Scientist: Which surface of the target does this nanobody cover? The target is RelE, the toxin of a bacterial toxin-antitoxin module.

Target sequence: MTNIKPSTYQIKLAATCKKSLKKLSDSDKEAFKIVVEKLINDEVLDAKYNDHRLIGNLKDFRECHIKPDLLLIYQKRADELVLYCLDVGSHSKLFGR

Starting nanobody: QVQLVESGGGLVQPGRSLRLSCAASGYKLDDDQLAWYRQAPGKQRELVASILVLELTLYADSVKGRFTISRDNGKNTVYLQMNSLKPEDTAVYYCNVGRKDYWGQGTQVTVSS

Colleague: It covers a strand running from Q10 to L13, nearby loop residues, and a helical surface between K18 and N41. There, nonpolar residues such as I11, L21, F32 and V36 lie among several lysines and the acidic E37. Numbering is sequential along each chain, with no antibody scheme applied. All the structures and outcomes here come from computed predictions of the interface, not from measured affinities.

Scientist: Taking the starting nanobody as the working design, what does T to L at position 57 in CDR2 do?

Colleague: The modelled interaction is about the same, so T57 stays. Its backbone hydrogen bonds to the target's K33, whereas leucine only grazes that lysine. Losing this bond appears to cost little.

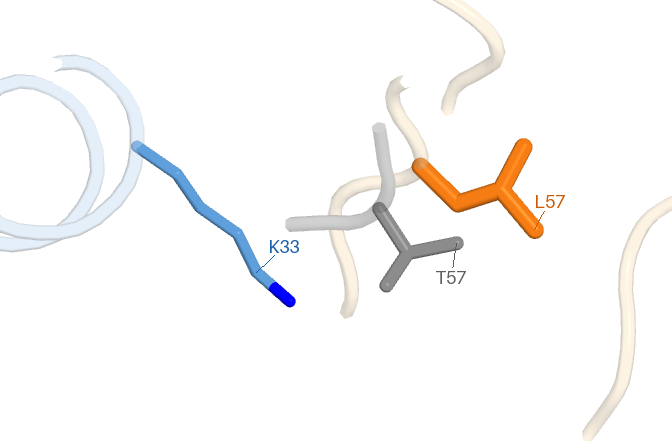
T to L at binder position 57 beside target K33, with the old side chain gray, the new one orange and target residues blue. Here and below, any dashes link polar atoms that lie close in one sampled model; the text follows the consensus of the predictions, so the two can differ.

Scientist: And L to H at the neighboring position 58?

Colleague: That is expected to hurt, and the leucine is kept. L58 rests against the target's I11, K33, V36 and E37, while the histidine variant has no reliable placement on the target. A polar ring is probably a poor partner for I11 and V36.

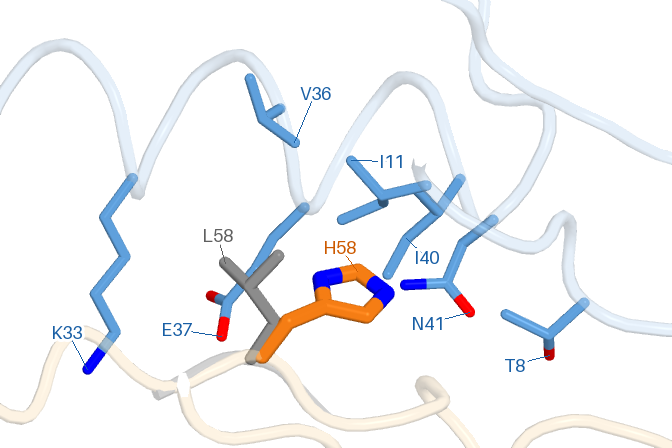
L to H at position 58, overlaid on the earlier pose, near target I11, K33, V36, E37 and I40.

Scientist: What about L to Y at position 54 with L to S at position 56, both in CDR2?

Colleague: The pair is predicted to bind more weakly and is dropped. L54 only brushes the target's K29, but L56 nestles among L21, K29, F32 and K33. The variant's pose is uncertain. I suspect the small, polar serine leaves that patch uncovered, though the tyrosine could also contribute.

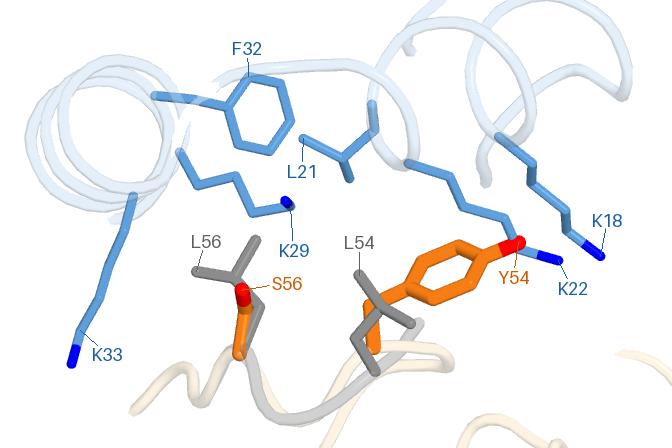
L to Y at position 54 and L to S at position 56, overlaid on the earlier pose, near target L21, K29, F32 and K33.

Scientist: How does L to Y at position 58 fare alongside Y to F at position 59?

Colleague: The modelled interaction gets weaker, so neither is kept. The variant cannot be placed with confidence. Y59 has only glancing contact with the target's E37 and N41, making the bulky replacement for the well-packed L58 the likelier cause, although this trial cannot separate them.

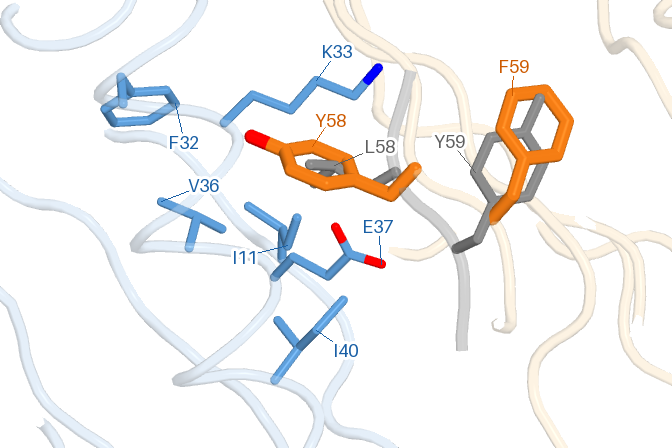
L to Y at position 58 and Y to F at position 59, with target I11, F32, K33, V36, E37 and I40.

Scientist: Suppose we combine D to K at position 31 in CDR1 with L to F at position 56?

Colleague: Together they are expected to hurt, and the working design stands. D31 forms a salt bridge with the target's K22, which a lysine cannot do. Phenylalanine is nonpolar but may be too large for the space L56 fills near L21 and F32. With no dependable pose, either explanation remains possible.

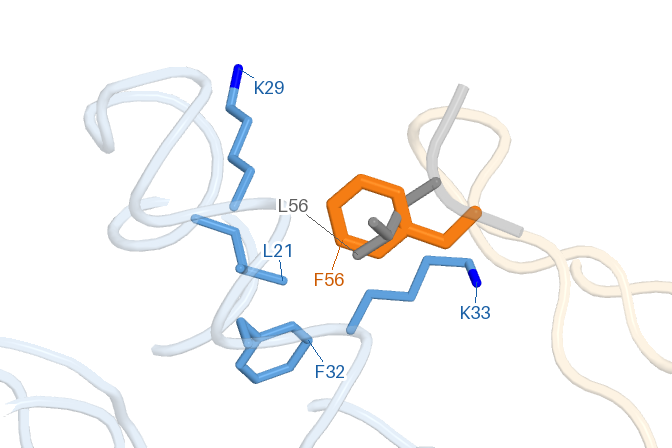
L to F at position 56, with target L21, K29, F32 and K33.

Scientist: What happens with L to E at position 58?

Colleague: Predicted binding weakens, so L58 remains. Leucine's defined contacts give way to an unresolved pose. Glutamate might in principle pair with the target's K33, but it would also put a charge against I11 and V36 and near the like-charged E37.

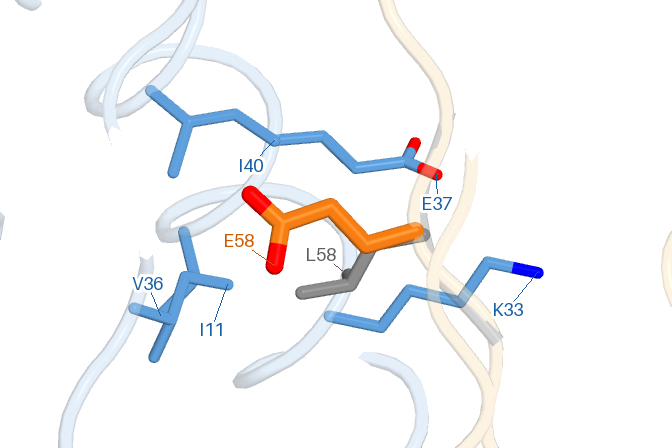
L to E at position 58, overlaid on the earlier pose, near target I11, K33, V36, E37 and I40.

Scientist: And L to I at position 52 in CDR2?

Colleague: It makes no real difference to the prediction and is not adopted. Both side chains touch the target's I11. Elsewhere, binder Y37 loses contact with Q10 and L58 with I11, while binder D61 moves away from the similarly charged E43. Those changes may offset one another.

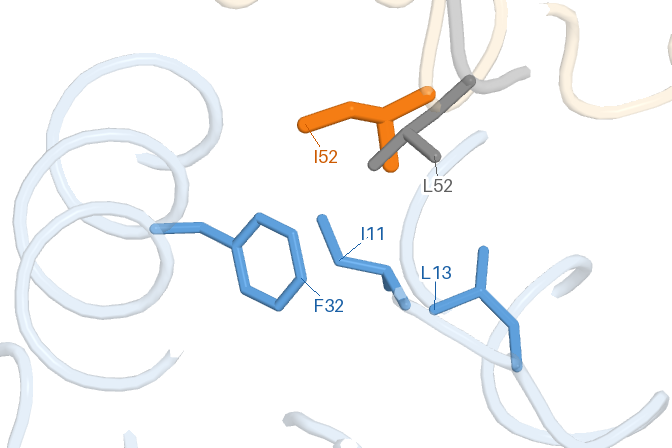
L to I at position 52, with target I11, L13 and F32.

Scientist: What about L to I at position 58?

Colleague: The modelled interaction gets stronger, and I58 joins the working design. It meets the same target residues as leucine: I11, K33, V36 and E37. The contacts alone do not explain the gain. Isoleucine keeps the size and nonpolar character but branches nearer the backbone, which may fit better.

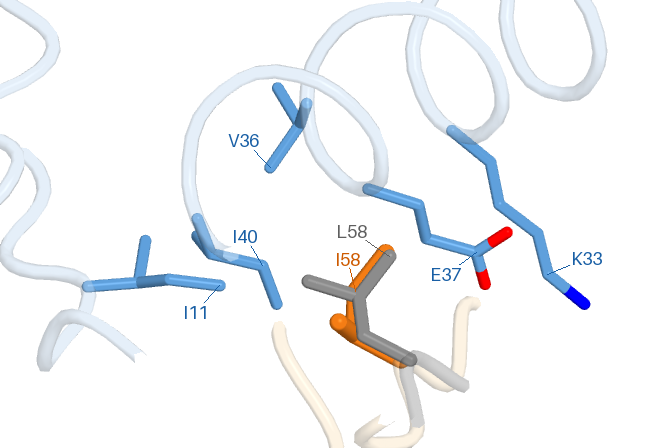
L to I at position 58, with target I11, K33, V36, E37 and I40.

Scientist: Now take D to E at position 32 in CDR1, L to G at position 54, and R to Q at position 99 in CDR3.

Colleague: This variant is predicted to bind more tightly, and all three carry forward. R99 holds a positive charge near the target's K18, whereas neutral Q99 lies against K12 and L13 and hydrogen bonds to the L13 backbone. Position 32 still just skims K18, and glycine gives up L54's faint contacts with K22 and K29. Binder D61 gains a backbone hydrogen bond to N41, while V53 loses touch with K18. Relieving repulsion is a plausible reason for the gain, but no substitution is isolated.

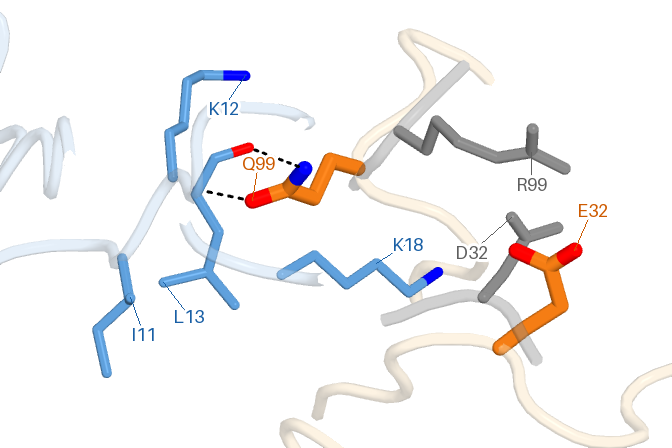
R to Q at position 99 and D to E at position 32, with target I11, K12, L13 and K18.

Scientist: How does L to I at position 56 turn out?

Colleague: It is expected to help, so it is kept. Like leucine, isoleucine sits among the target's L21, K29, F32 and K33. Nearby, binder V53 recovers its contact with K18, and the G54 backbone gains a hydrogen bond to K29. The different branching may let the loop settle more snugly.

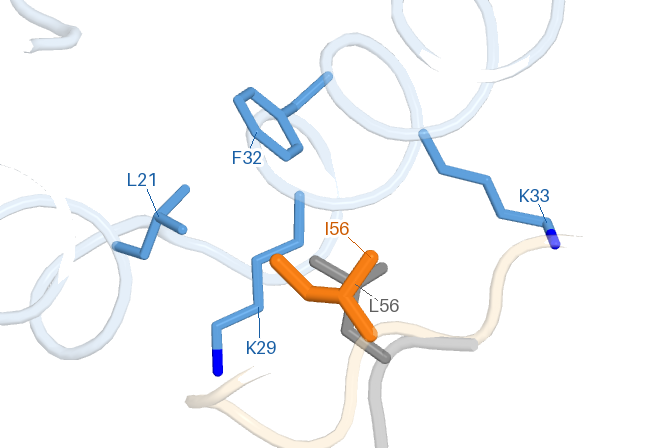
L to I at position 56, with target L21, K29, F32 and K33.

Scientist: What does Q to R at position 33 in CDR1 do?

Colleague: The modelled interaction gets much weaker, and Q33 stays. Arginine retains glutamine's hydrogen bond to the backbone of target I11, but the whole binder shifts. I58 loses I11 and K33, and D61 loses a hydrogen bond to N41. The longer, charged side chain seems to preserve one bond at the expense of the surrounding fit.

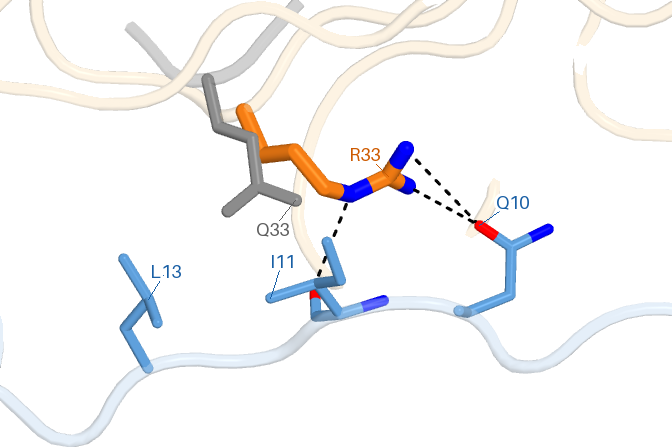
Q to R at position 33, with target Q10, I11 and L13.

Scientist: What about I to L at position 56, I to K at position 58 and Y to F at position 59?

Colleague: That combination is predicted to bind far more weakly and is set aside. In the working design both isoleucines are well packed and the Y59 backbone bonds to target E37, but the variant has no trustworthy pose. Leucine at 56 reverses an earlier gain. Lysine at 58 may do more damage, bringing charge to I11 and V36, close to the target's own K33.

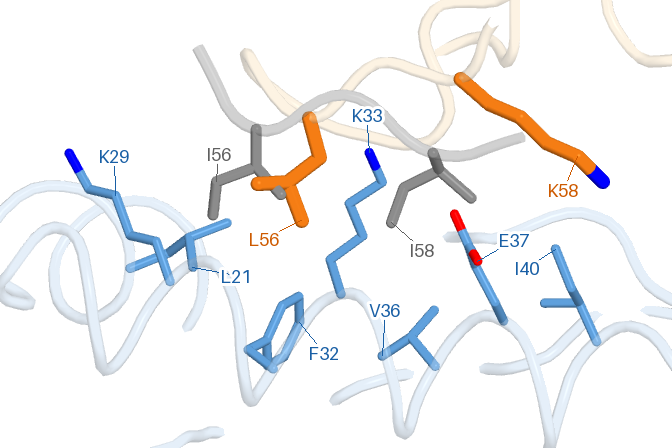
I to L at position 56 and I to K at position 58, with target L21, K29, F32, K33, V36, E37 and I40.

Scientist: And V to F at position 53 in CDR2, with I to D at position 56 and Q to Y at position 99?

Colleague: These are expected to hurt badly, so none is retained. V53 touches the target's K18, L21 and K22, I56 covers L21 and F32, and Q99 bonds to the L13 backbone. How the variant would sit is unclear. Aspartate against nonpolar residues looks costly, and either new ring could crowd the interface.

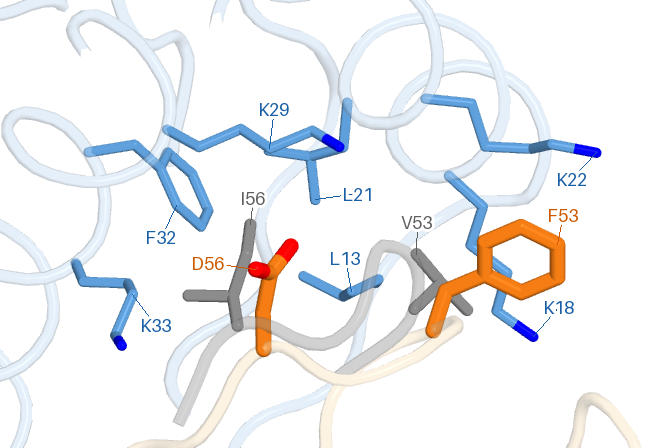
V to F at position 53 and I to D at position 56, with target L13, K18, L21, K22, K29, F32 and K33.

Scientist: What does I to D at position 58 do alone?

Colleague: Predicted binding becomes much weaker, and I58 is kept. No convincing pose replaces its packing against the target's I11, K33, V36 and E37. As with glutamate, the likely problem is burying a charge where a hydrocarbon side chain fits.

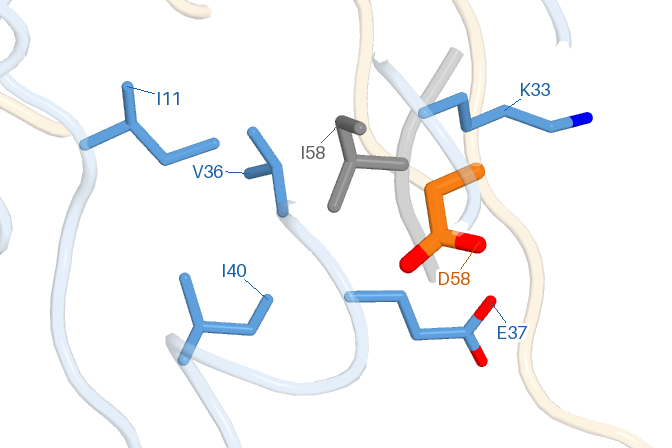
I to D at position 58, with target I11, K33, V36, E37 and I40.

Scientist: How about V to P at position 53?

Colleague: Proline strengthens the modelled interaction and enters the working design. It keeps valine's contacts with the target's K18, L21 and K22 and also reaches L13, while binder L52 gains contact with F32. Its compact ring restricts the backbone and may hold CDR2 in a suitable shape.

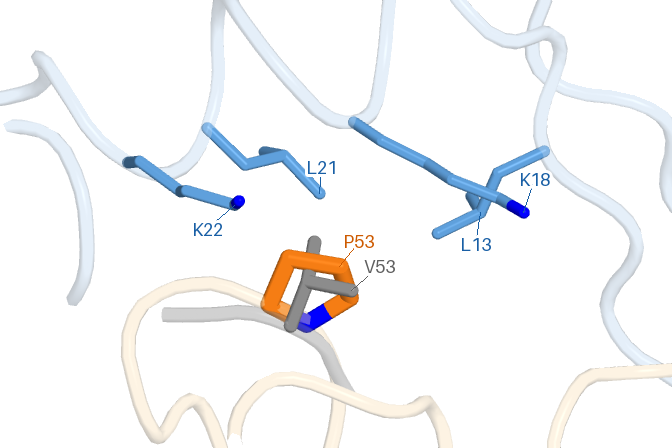
V to P at position 53, with target L13, K18, L21 and K22.

Scientist: What comes of Y to S at position 59?

Colleague: The prediction is essentially unchanged, so Y59 stays. The hydrogen bond to target E37 comes from the binder's backbone, and serine makes it too. T57 gains a bond to K33, while P53 loses L21 and Q99 loses K12. The aromatic ring appears dispensable.

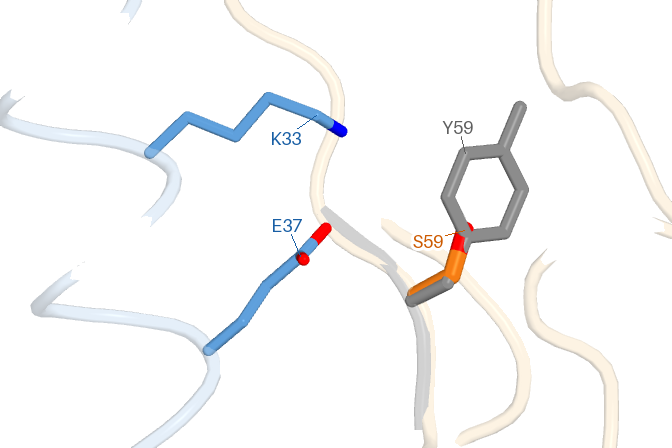
Y to S at position 59, with target K33 and E37.

Scientist: And D to E at position 31?

Colleague: Predicted binding holds about level, and D31 remains. By now the aspartate makes only slight contact with the target's K22, and the longer glutamate restores a salt bridge. It brings no clear benefit, perhaps because water competes well for exposed charges.

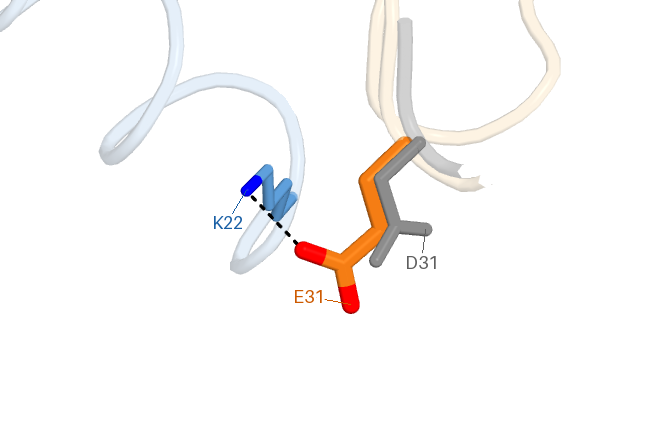
D to E at position 31, with target K22.

Scientist: What about P to K at position 53, Y to F at position 59 and Q to M at position 99?

Colleague: The modelled interaction weakens sharply, and the set is dropped. Of proline's target partners L13, K18, L21 and K22, lysine keeps only K18, and binder L52 loses F32. Methionine touches I11 and K12 but lacks glutamine's bond to the L13 backbone. F59 preserves the backbone bond to E37, and binder Y37 gains a hydrogen bond to Q10. The lost packing and a new positive charge among lysines are plausible causes, though the substitutions are not separated.

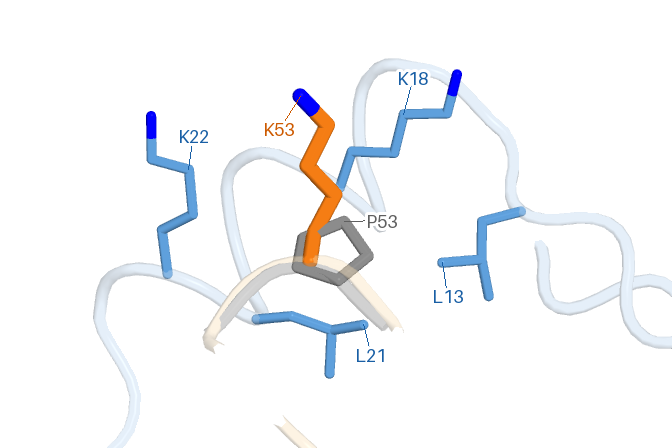
P to K at position 53, with target L13, K18, L21 and K22.

Scientist: And Y to F at position 59 with G to V at position 98 in CDR3?

Colleague: The pair is predicted to bind more tightly, and both are kept. The backbone at 59 now bonds to the target's N41 as well as E37, and valine lightly touches I11, where glycine has no lasting contact. Binder L52 trades I11 for L21, P53 loses L21, and Q99 gives up K12 while gaining a hydrogen bond to K18. Neither substitution can take sole credit. Still, F59 is evidently tolerated, suggesting that its companions caused the earlier losses.

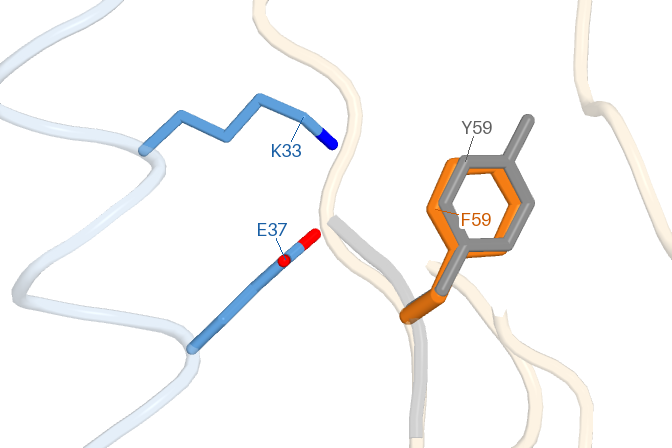
Y to F at position 59, with target K33 and E37.

Scientist: Which design comes out best overall?

Colleague: This last working design, which has a confident modelled interface and is predicted to bind far more tightly than the start. It carries the substitutions to E32, P53, G54, I56, I58, F59, V98 and Q99.

Final nanobody: QVQLVESGGGLVQPGRSLRLSCAASGYKLDDEQLAWYRQAPGKQRELVASILPGEITIFADSVKGRFTISRDNGKNTVYLQMNSLKPEDTAVYYCNVVQKDYWGQGTQVTVSS

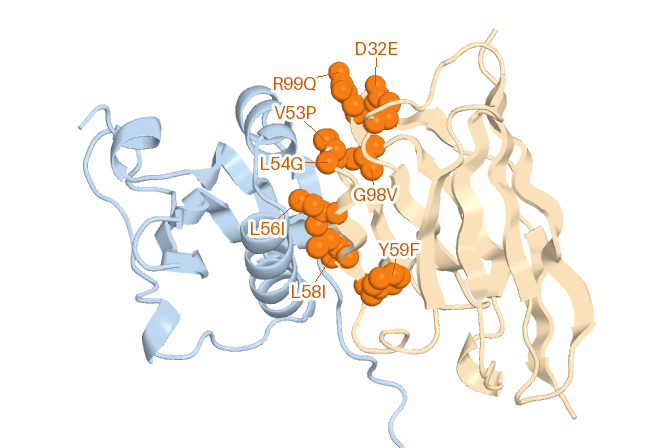
The final complex, with the target pale blue, the binder pale orange and side chains that differ from the start shown as orange spheres.

Scientist: So what does this target want from a binder?

Colleague: The predictions favor compact, nonpolar side chains in CDR2. Isoleucine is preferred at 58, against the target's I11, V36 and I40, and at 56, against L21 and F32. Proline suits 53, beside L13, K18 and K22, with L52 adding contact to L21 and F32.

Around that core, they favor glutamine at binder position 33, bonding to the I11 backbone. Glutamine at 99, bonding to K18, also fits, though it is never tested alone. Binder positions 54, 57 and 59 offer backbone hydrogen bonds, and the last two tolerate other side chains. The framework contributes too, with Y37 meeting target Q10, D61 meeting N41 and K64 pairing with E37.

The predictions disfavor charged or polar residues at 58 and arginine at 33. Less certainly, since those substitutions come in groups, they disfavor bulky rings at 53, 56 and 58, polar residues at 56, and added positive charge near the target's lysines. Close nonpolar fit is expected to matter more here than an extra salt bridge at the rim.